# Side-chain swaps in a minibinder against SoxR

The target was the redox-sensitive transcriptional activator SoxR from Actinomycetota.

Target sequence: MASLLTIGEVSERSGVAPSALRFYESRGLISSVRTTGNQRRFRRDVLRRVAIIQAANQVGLSLQEIGGCLAVLPVGRMARAADWVEVAERLRPLVDRRLADIEELRRELGGASPGGGVAQR

Starting binder sequence: MSAVESFLEAMRKFRSGGDASLQEVLEKFKKVKDEEFDEGDVGKFSEENPAAAELLEIFLRAFKKLGDDVDENDANFLIILFGRR

Computed backbone of the complex, before any changes:
Amino acid sequence: MASLLTIGEVSERSGVAPSALRFYESRGLISSVRTTGNQRRFRRDVLRRVAIIQAANQVGLSLQEIGGCLAVLPVGRMARAADWVEVAERLRPLVDRRLADIEELRRELGGASPGGGVAQR
Amino acid sequence: MSAVESFLEAMRKFRSGGDASLQEVLEKFKKVKDEEFDEGDVGKFSEENPAAAELLEIFLRAFKKLGDDVDENDANFLIILFGRR
């Protein structure tokens, strides 16, 4: 039997509170299985999912955007290398947009406007 | 050169189409999980692309929490996100 983690173990390893992990599950960002005693268990690759969710959310992506990228991951089996490549490829344009937004804000705060084509300004 | 700095250098070379192989990037990344890093290590990368460095640091710290679960897929993930900056 592959190593399965309790919600407490995922919380301890990831630093994410159990309530936030339940919220992620309710949004389909992570998936669990239930034991005979109706206890949540998570496949080990959930740790990588949570790491990606935390990082992507911290850089400013919404959970809805992140969920769209993670939706390519399998249900009921461990993800493979190609699955993680697909997640990264779906995340890349969103991360690129965040980078562009941050650079624009830095230019505005630094007093130099990049300028061209900003009609509403 | 610190483990983080070595990893960032390998990524930059790979990003530019240079001579760094994916295997080299993976080996440098595995050393990052074993060592602590600080703002100075990421700061050298940030001189060229400060927004990318900031976001990369966030992902590096999140993936470092994987501990022994860190593997070549994590390095490749970061290369896809940041390697063509």
């Amino acid at each position: 039997m592959a190593s399965l983690l309790t919600i407490g173990e995922v919380s301890e390893r990831s630093g994410v509170a159990p309530s936030a992990l339940r919220f992620y599950e309710s949004r389909g960002l992570i998936s669990s299985v239930r034991t005979t005693g109706n206890q949540r268990r998570f496949r080990r690759d959930v740790l990588r999912r949570v790491a990606i969710i935390q990082a992507a959310n911290q850089v400013g992506l919404s959970l809805q955007e992140i969920g769209g990228c993670l939706a390519v991951l399998p249900v009921g089996r461990m993800a493979r290398a190609a699955d993680w490549v697909e997640v990264a490829e779906r995340l890349r344009p969103l991360v690129d947009r965040r980078l562009a937004d941050i650079e624009e804000l830095r230019r505005e705060l630094g007093g130099a406007s990049p300028g061209g084509g900003v009609a509403q300004r | 050169m610190s483990a983080v700095e070595s990893f960032l250098e390998a990524m930059r070379k790979f990003r530019s189409g240079g001579d760094a192989s994916l295997q080299e990037v993976l080996e440098k990344f595995k050393k990052v999980k074993d060592e602590e890093f600080d703002e100075g290590d990421v700061g050298k990368f940030s001189e060229e692309n400060p927004a990318a460095a900031e976001l990369l640091e966030i992902f590096l710290r999140a993936f470092k929490k994987l501990g022994d679960d860190v593997d070549e897929n994590d390095a490749n993930f970061l290369i896809i996100l940041f390697g063509r900056r």

All structures and binding effects described here were computed, not measured.

## Helices 4 and 5 of the binder

The first candidate, F59N, was a much poorer predicted binder than the starting design, which remained the baseline. The binder's F59 had rested against target A55, A56 and V59, whereas asparagine only grazed A55. A small polar side chain probably could not cover this nonpolar patch.

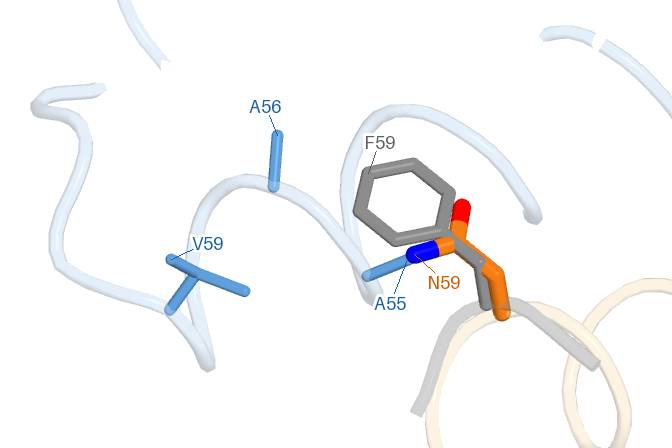
F59N near target A55, A56 and V59, with the old side chain gray, the new one orange and target residues blue. Throughout, dashed lines are the polar contacts of just the one model drawn; some don't hold up in repeat predictions, and the text doesn't count them.

Combining A51V, E54G, D74P and I80F also gave a much poorer predicted binder. In the baseline, binder A51 met target I102, E54 and D74 formed salt bridges with target R106 and R48, and I80 lay against target V85, A88 and E89. The candidate could not be placed reliably, so its contacts were unknown. Glycine and proline can destabilize helices, but no swap could be singled out.

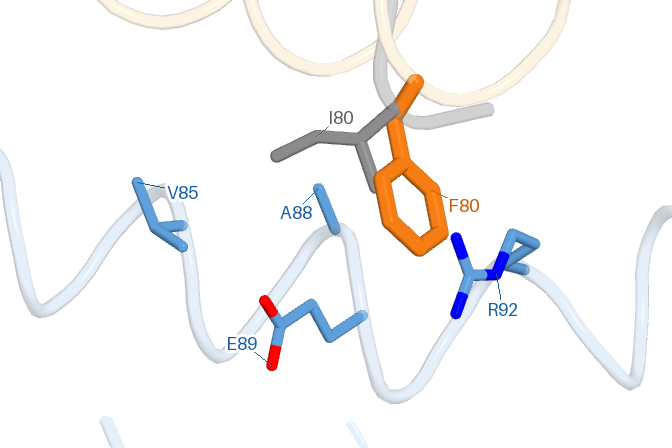
I80F near target V85, A88, E89 and R92, with the candidate laid onto the baseline's pose.

With I58M, A62L, F63M and F77Y, the design was again a much poorer predicted binder. The original side chains had covered a largely nonpolar target surface including A51, I52, A55, V59 and L91. Reshaping them together may have spoiled the fit, although no dependable pose emerged to show how.

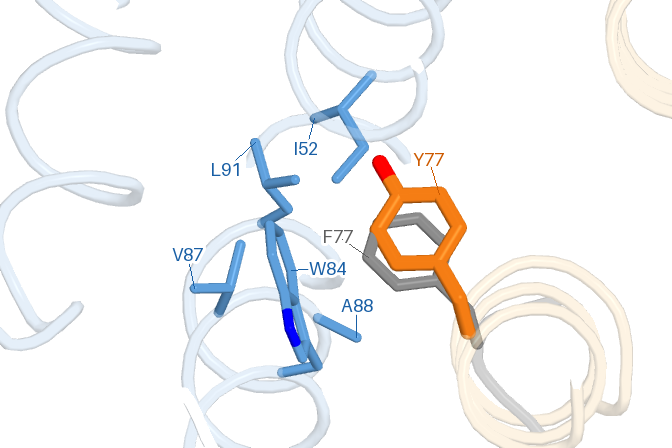
F77Y near target I52, W84, V87, A88 and L91.

F77Q with I80V made a poorer predicted binder. The binder's F77 had sat among target I52, V87, A88 and L91; glutamine kept only A88 of these and added W84. Valine at 80 no longer reached target V85. Reduced nonpolar coverage was a plausible cause, though the swaps were not tested separately.

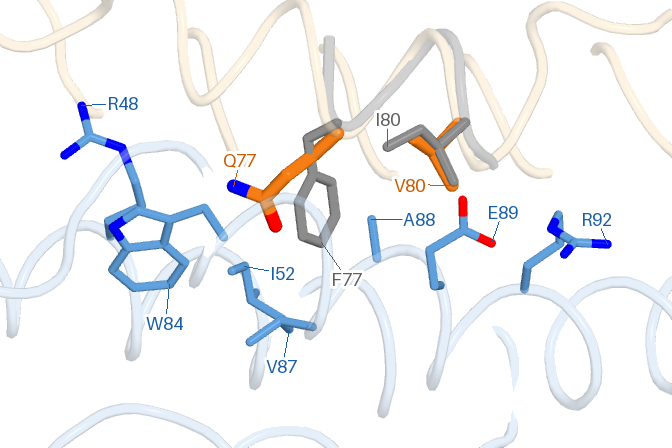
F77Q and I80V near target I52, W84, V87, A88 and E89.

L55V was neither a better nor a poorer predicted binder, and was not kept. Valine retained leucine's contacts with target V59 and L99 but lost I102, suggesting that the site tolerated a shorter nonpolar side chain.

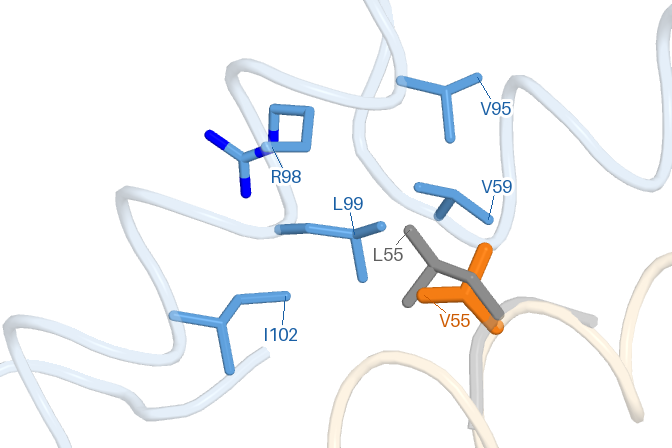
L55V near target V59, L99 and I102.

Pairing F29L with A62E produced a better predicted binder, and both swaps entered the baseline. Binder position 29, in helix 2, had no persistent target contact with either residue. At 62, alanine had touched only target A51, while glutamate also lay along Q54 and A55 and hydrogen-bonded to Q58. Its length and polar tip appeared to suit this mixed surface, but F29L might have contributed through the binder's fold.

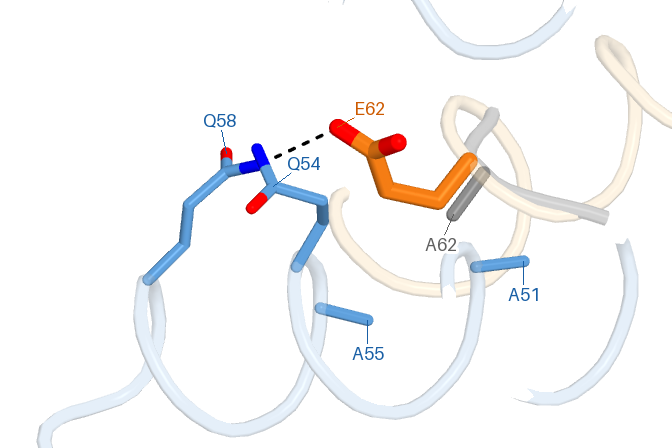
A62E near target A51, Q54, A55 and Q58.

## The binder near target R48

The candidate carrying F63Y and D74E was a poorer predicted binder than the new baseline. Tyrosine kept phenylalanine's contact with target A51 but lost I52, perhaps because its hydroxyl was unsuited to nonpolar surroundings. Glutamate at 74 preserved the salt bridge to target R48, though it could not be ruled out as a cause.

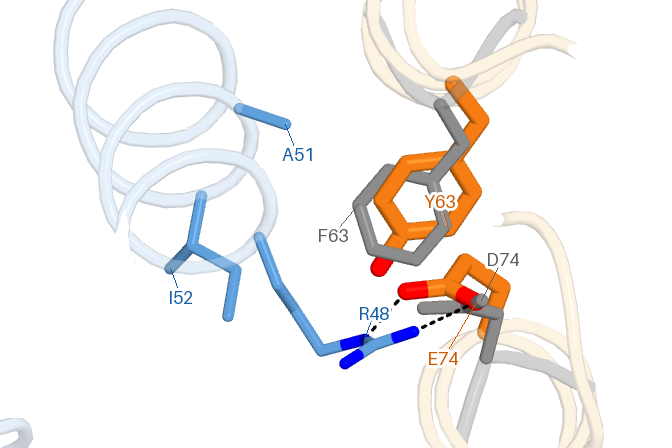
F63Y and D74E near target R48, A51 and I52.

V70I, in the loop between binder helices 4 and 5, yielded a better predicted binder and was carried forward. Both valine and isoleucine only brushed target R48, and binder L55 lost its contact with target I102. The contacts did not explain the gain.

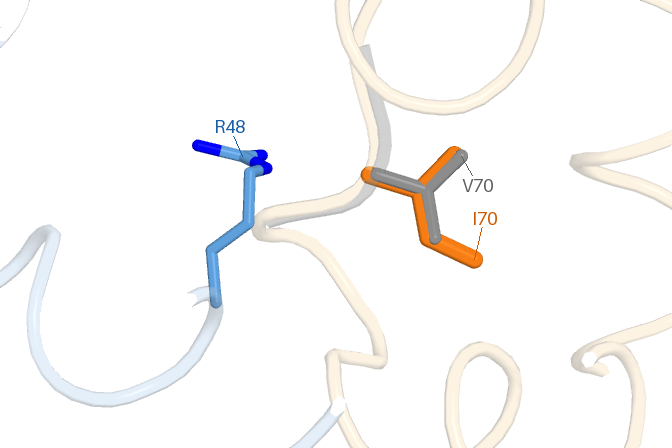
V70I near target R48.

## The binder along target L91 to R106

Together, E54W, F77M, F82Y and R85F gave a comparable predicted binder, so the baseline stood. Tryptophan reached target I102, whereas E54 had no stable contact in this baseline. Methionine at 77 and tyrosine at 82 kept their predecessors' partners, including target L91 and V95, respectively. Phenylalanine at 85 stayed against target L99 but gave up the salt bridge to D96, which binder R84 took over. Gains and losses may have cancelled.

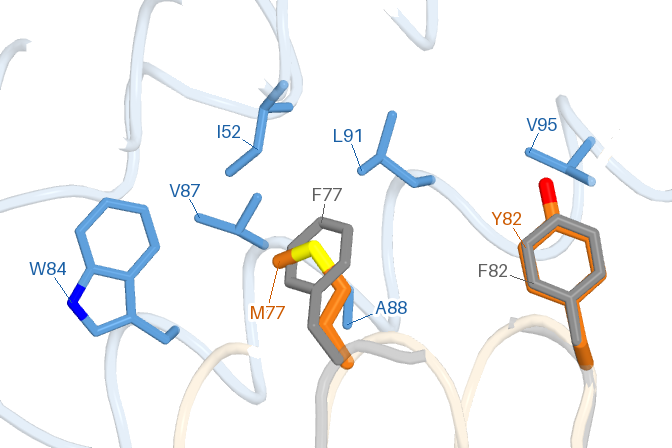
F77M and F82Y near target I52, V87, A88, L91 and V95.

A much poorer predicted binder resulted from N49E, L55Y, D71Y and I80L. Tyrosine at 55 extended to target V95, R98 and I102 and hydrogen-bonded to the backbone of V59. However, binder position 49 lost its hydrogen bond to target E103, now a like charge, position 71 lost its salt bridge to R48, and position 80 lost contact with E89. The bridge from binder R85 to target D96 also disappeared. These losses may have outweighed the broader coverage at 55.

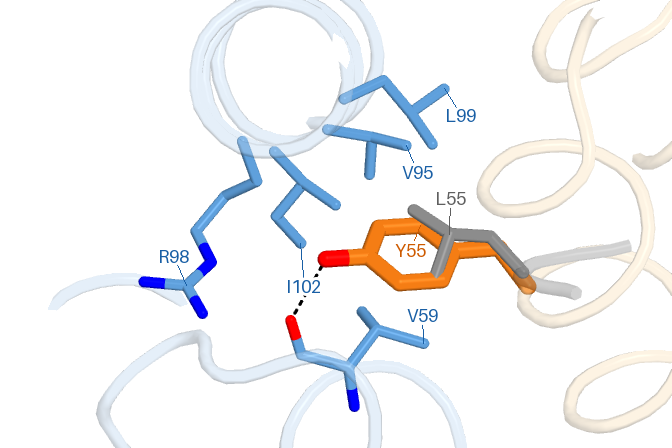
L55Y near target V59, V95, R98, L99 and I102.

## Both ends of the binder's helix 4

F63M with N76L was likewise a much poorer predicted binder. Methionine made no lasting target contact where phenylalanine had covered A51 and I52. Leucine at 76 met target V85 more fully than asparagine had, but the salt bridge to target D96 was again absent. Losing the ring's packing at 63 was a likely, though unisolated, cause.

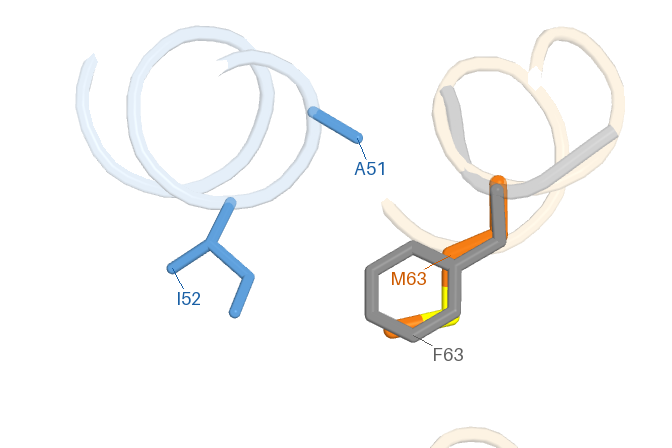
F63M near target A51 and I52.

The binder swap A51N left an equally good predicted binder and was not adopted. Asparagine kept alanine's contact with target I102, reached E103 and hydrogen-bonded to R106. The added contacts brought no evident benefit, possibly because polar groups at the rim interact about as well with water.

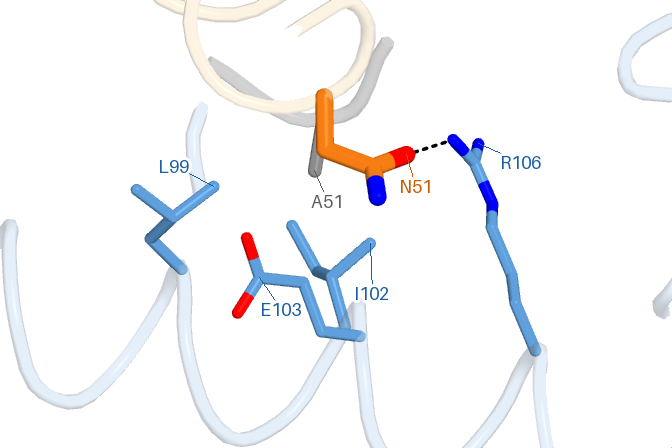
A51N near target L99, I102, E103 and R106.

Introducing A52W, E62M, D74E and R84N made the design a poorer predicted binder. Tryptophan barely reached target L99, which alanine had contacted. Methionine at 62 kept glutamate's packing but lost the hydrogen bond to target Q58. Position 74 still paired with target R48, and asparagine at 84 removed a positive charge near target R92. The missing hydrogen bond was one possible explanation among several.

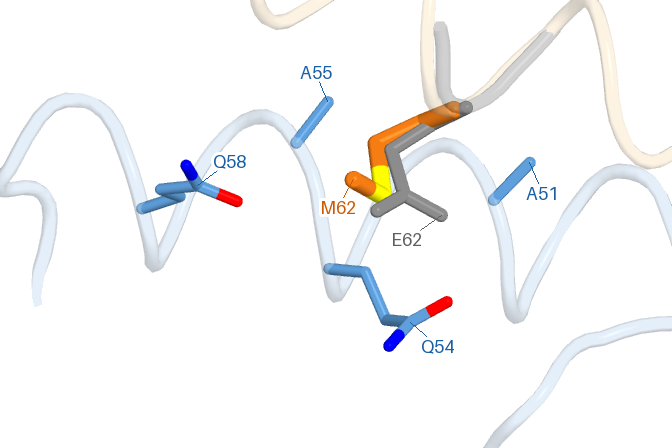
E62M near target A51, Q54, A55 and Q58.

I58Y combined with I70D gave a much poorer predicted binder. Like isoleucine, tyrosine at 58 lay against target A55, Q58 and V59, and aspartate at 70 gained a salt bridge to R48. Yet binder F59 lost target V59, E62 lost its hydrogen bond to target Q58, and L66 lost its backbone hydrogen bond to target R13. The bulky ring may have displaced its neighbors, or the new charge may have disturbed an already acidic loop.

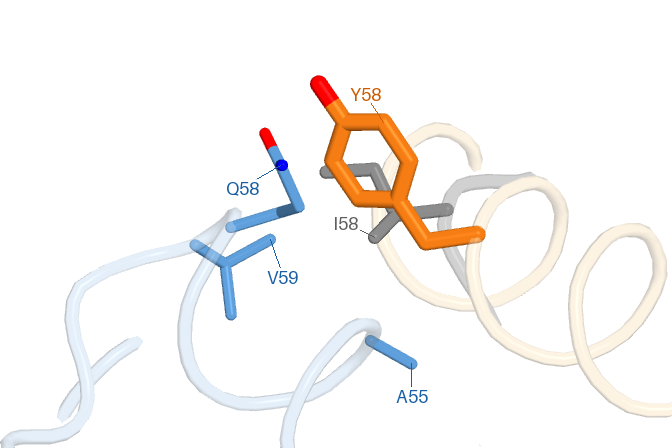
I58Y near target A55, Q58 and V59.

A52D and E62D together were a poorer predicted binder. Aspartate at 52 kept alanine's contact with target L99, placing a charge beside a nonpolar group. At 62, aspartate hydrogen-bonded to the backbone of target A55 but lost A51 and Q58, suggesting that it was too short to replace glutamate.

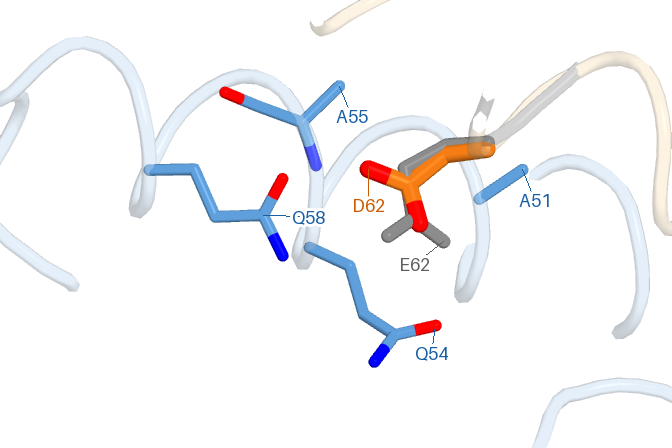
E62D near target A51, Q54, A55 and Q58.

## The binder's helix 5 and positions outside the interface

R15A, E39S, V42F and N73D jointly gave a better predicted binder and became the baseline. Binder positions 15, 39 and 42 had no persistent target contacts before or after. Aspartate at 73 touched target A81 and W84, as asparagine had. Binder L55 regained target I102, while D69 lost its backbone hydrogen bond to target R48. These small shifts did not account for the result, and no individual swap could be credited.

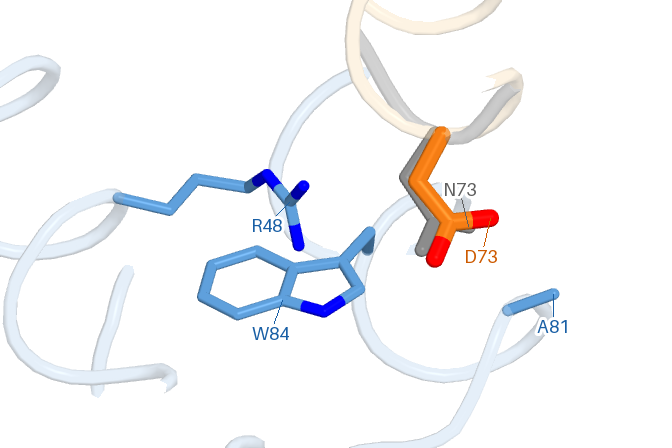
N73D near target R48, A81 and W84.

## The final design and the target's preferences

The best design carried R15A, F29L, E39S, V42F, A62E, V70I and N73D. It was a much better predicted binder than the starting design, with a confidently modelled interface.

Final binder sequence: MSAVESFLEAMRKFASGGDASLQEVLEKLKKVKDEEFDSGDFGKFSEENPAAAELLEIFLREFKKLGDDIDEDDANFLIILFGRR

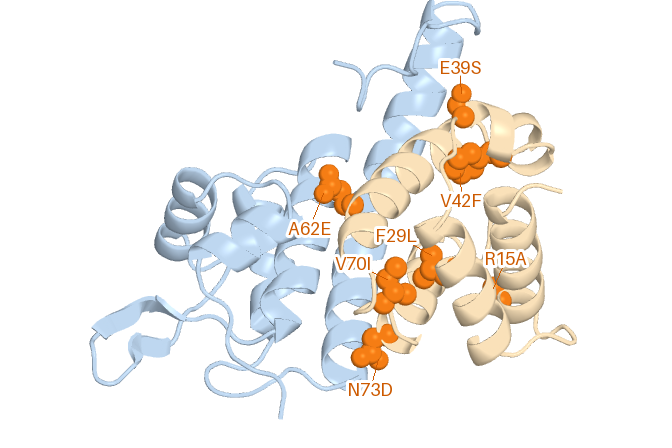
The final complex, with the target pale blue, the binder pale orange and side chains that differ from the start as orange spheres.

The predictions favored a nonpolar center, with binder I58, F59, F63 and F77 covering target A51, I52, A55, V59, A88 and L91, flanked by binder I80, L81 and F82. Leucine or valine served at binder position 55, and methionine appeared tolerable at 77 alongside other swaps.

Around that center, the predictions favored glutamate at binder position 62, reaching target Q58, and isoleucine at 70. The best design also retained complementary charges: binder D69 against target R13 and R44, D71 and D74 against R48, E54 against R106, and R85 against D96.

The clearest change to avoid was a small polar residue at binder position 59. On the weaker evidence of combined swaps, the predictions also argued against replacing F63 or E62, placing polar groups at 77, putting tyrosine at 58, or removing the acids paired with target R48. Additional contacts alone did not ensure a better predicted binder.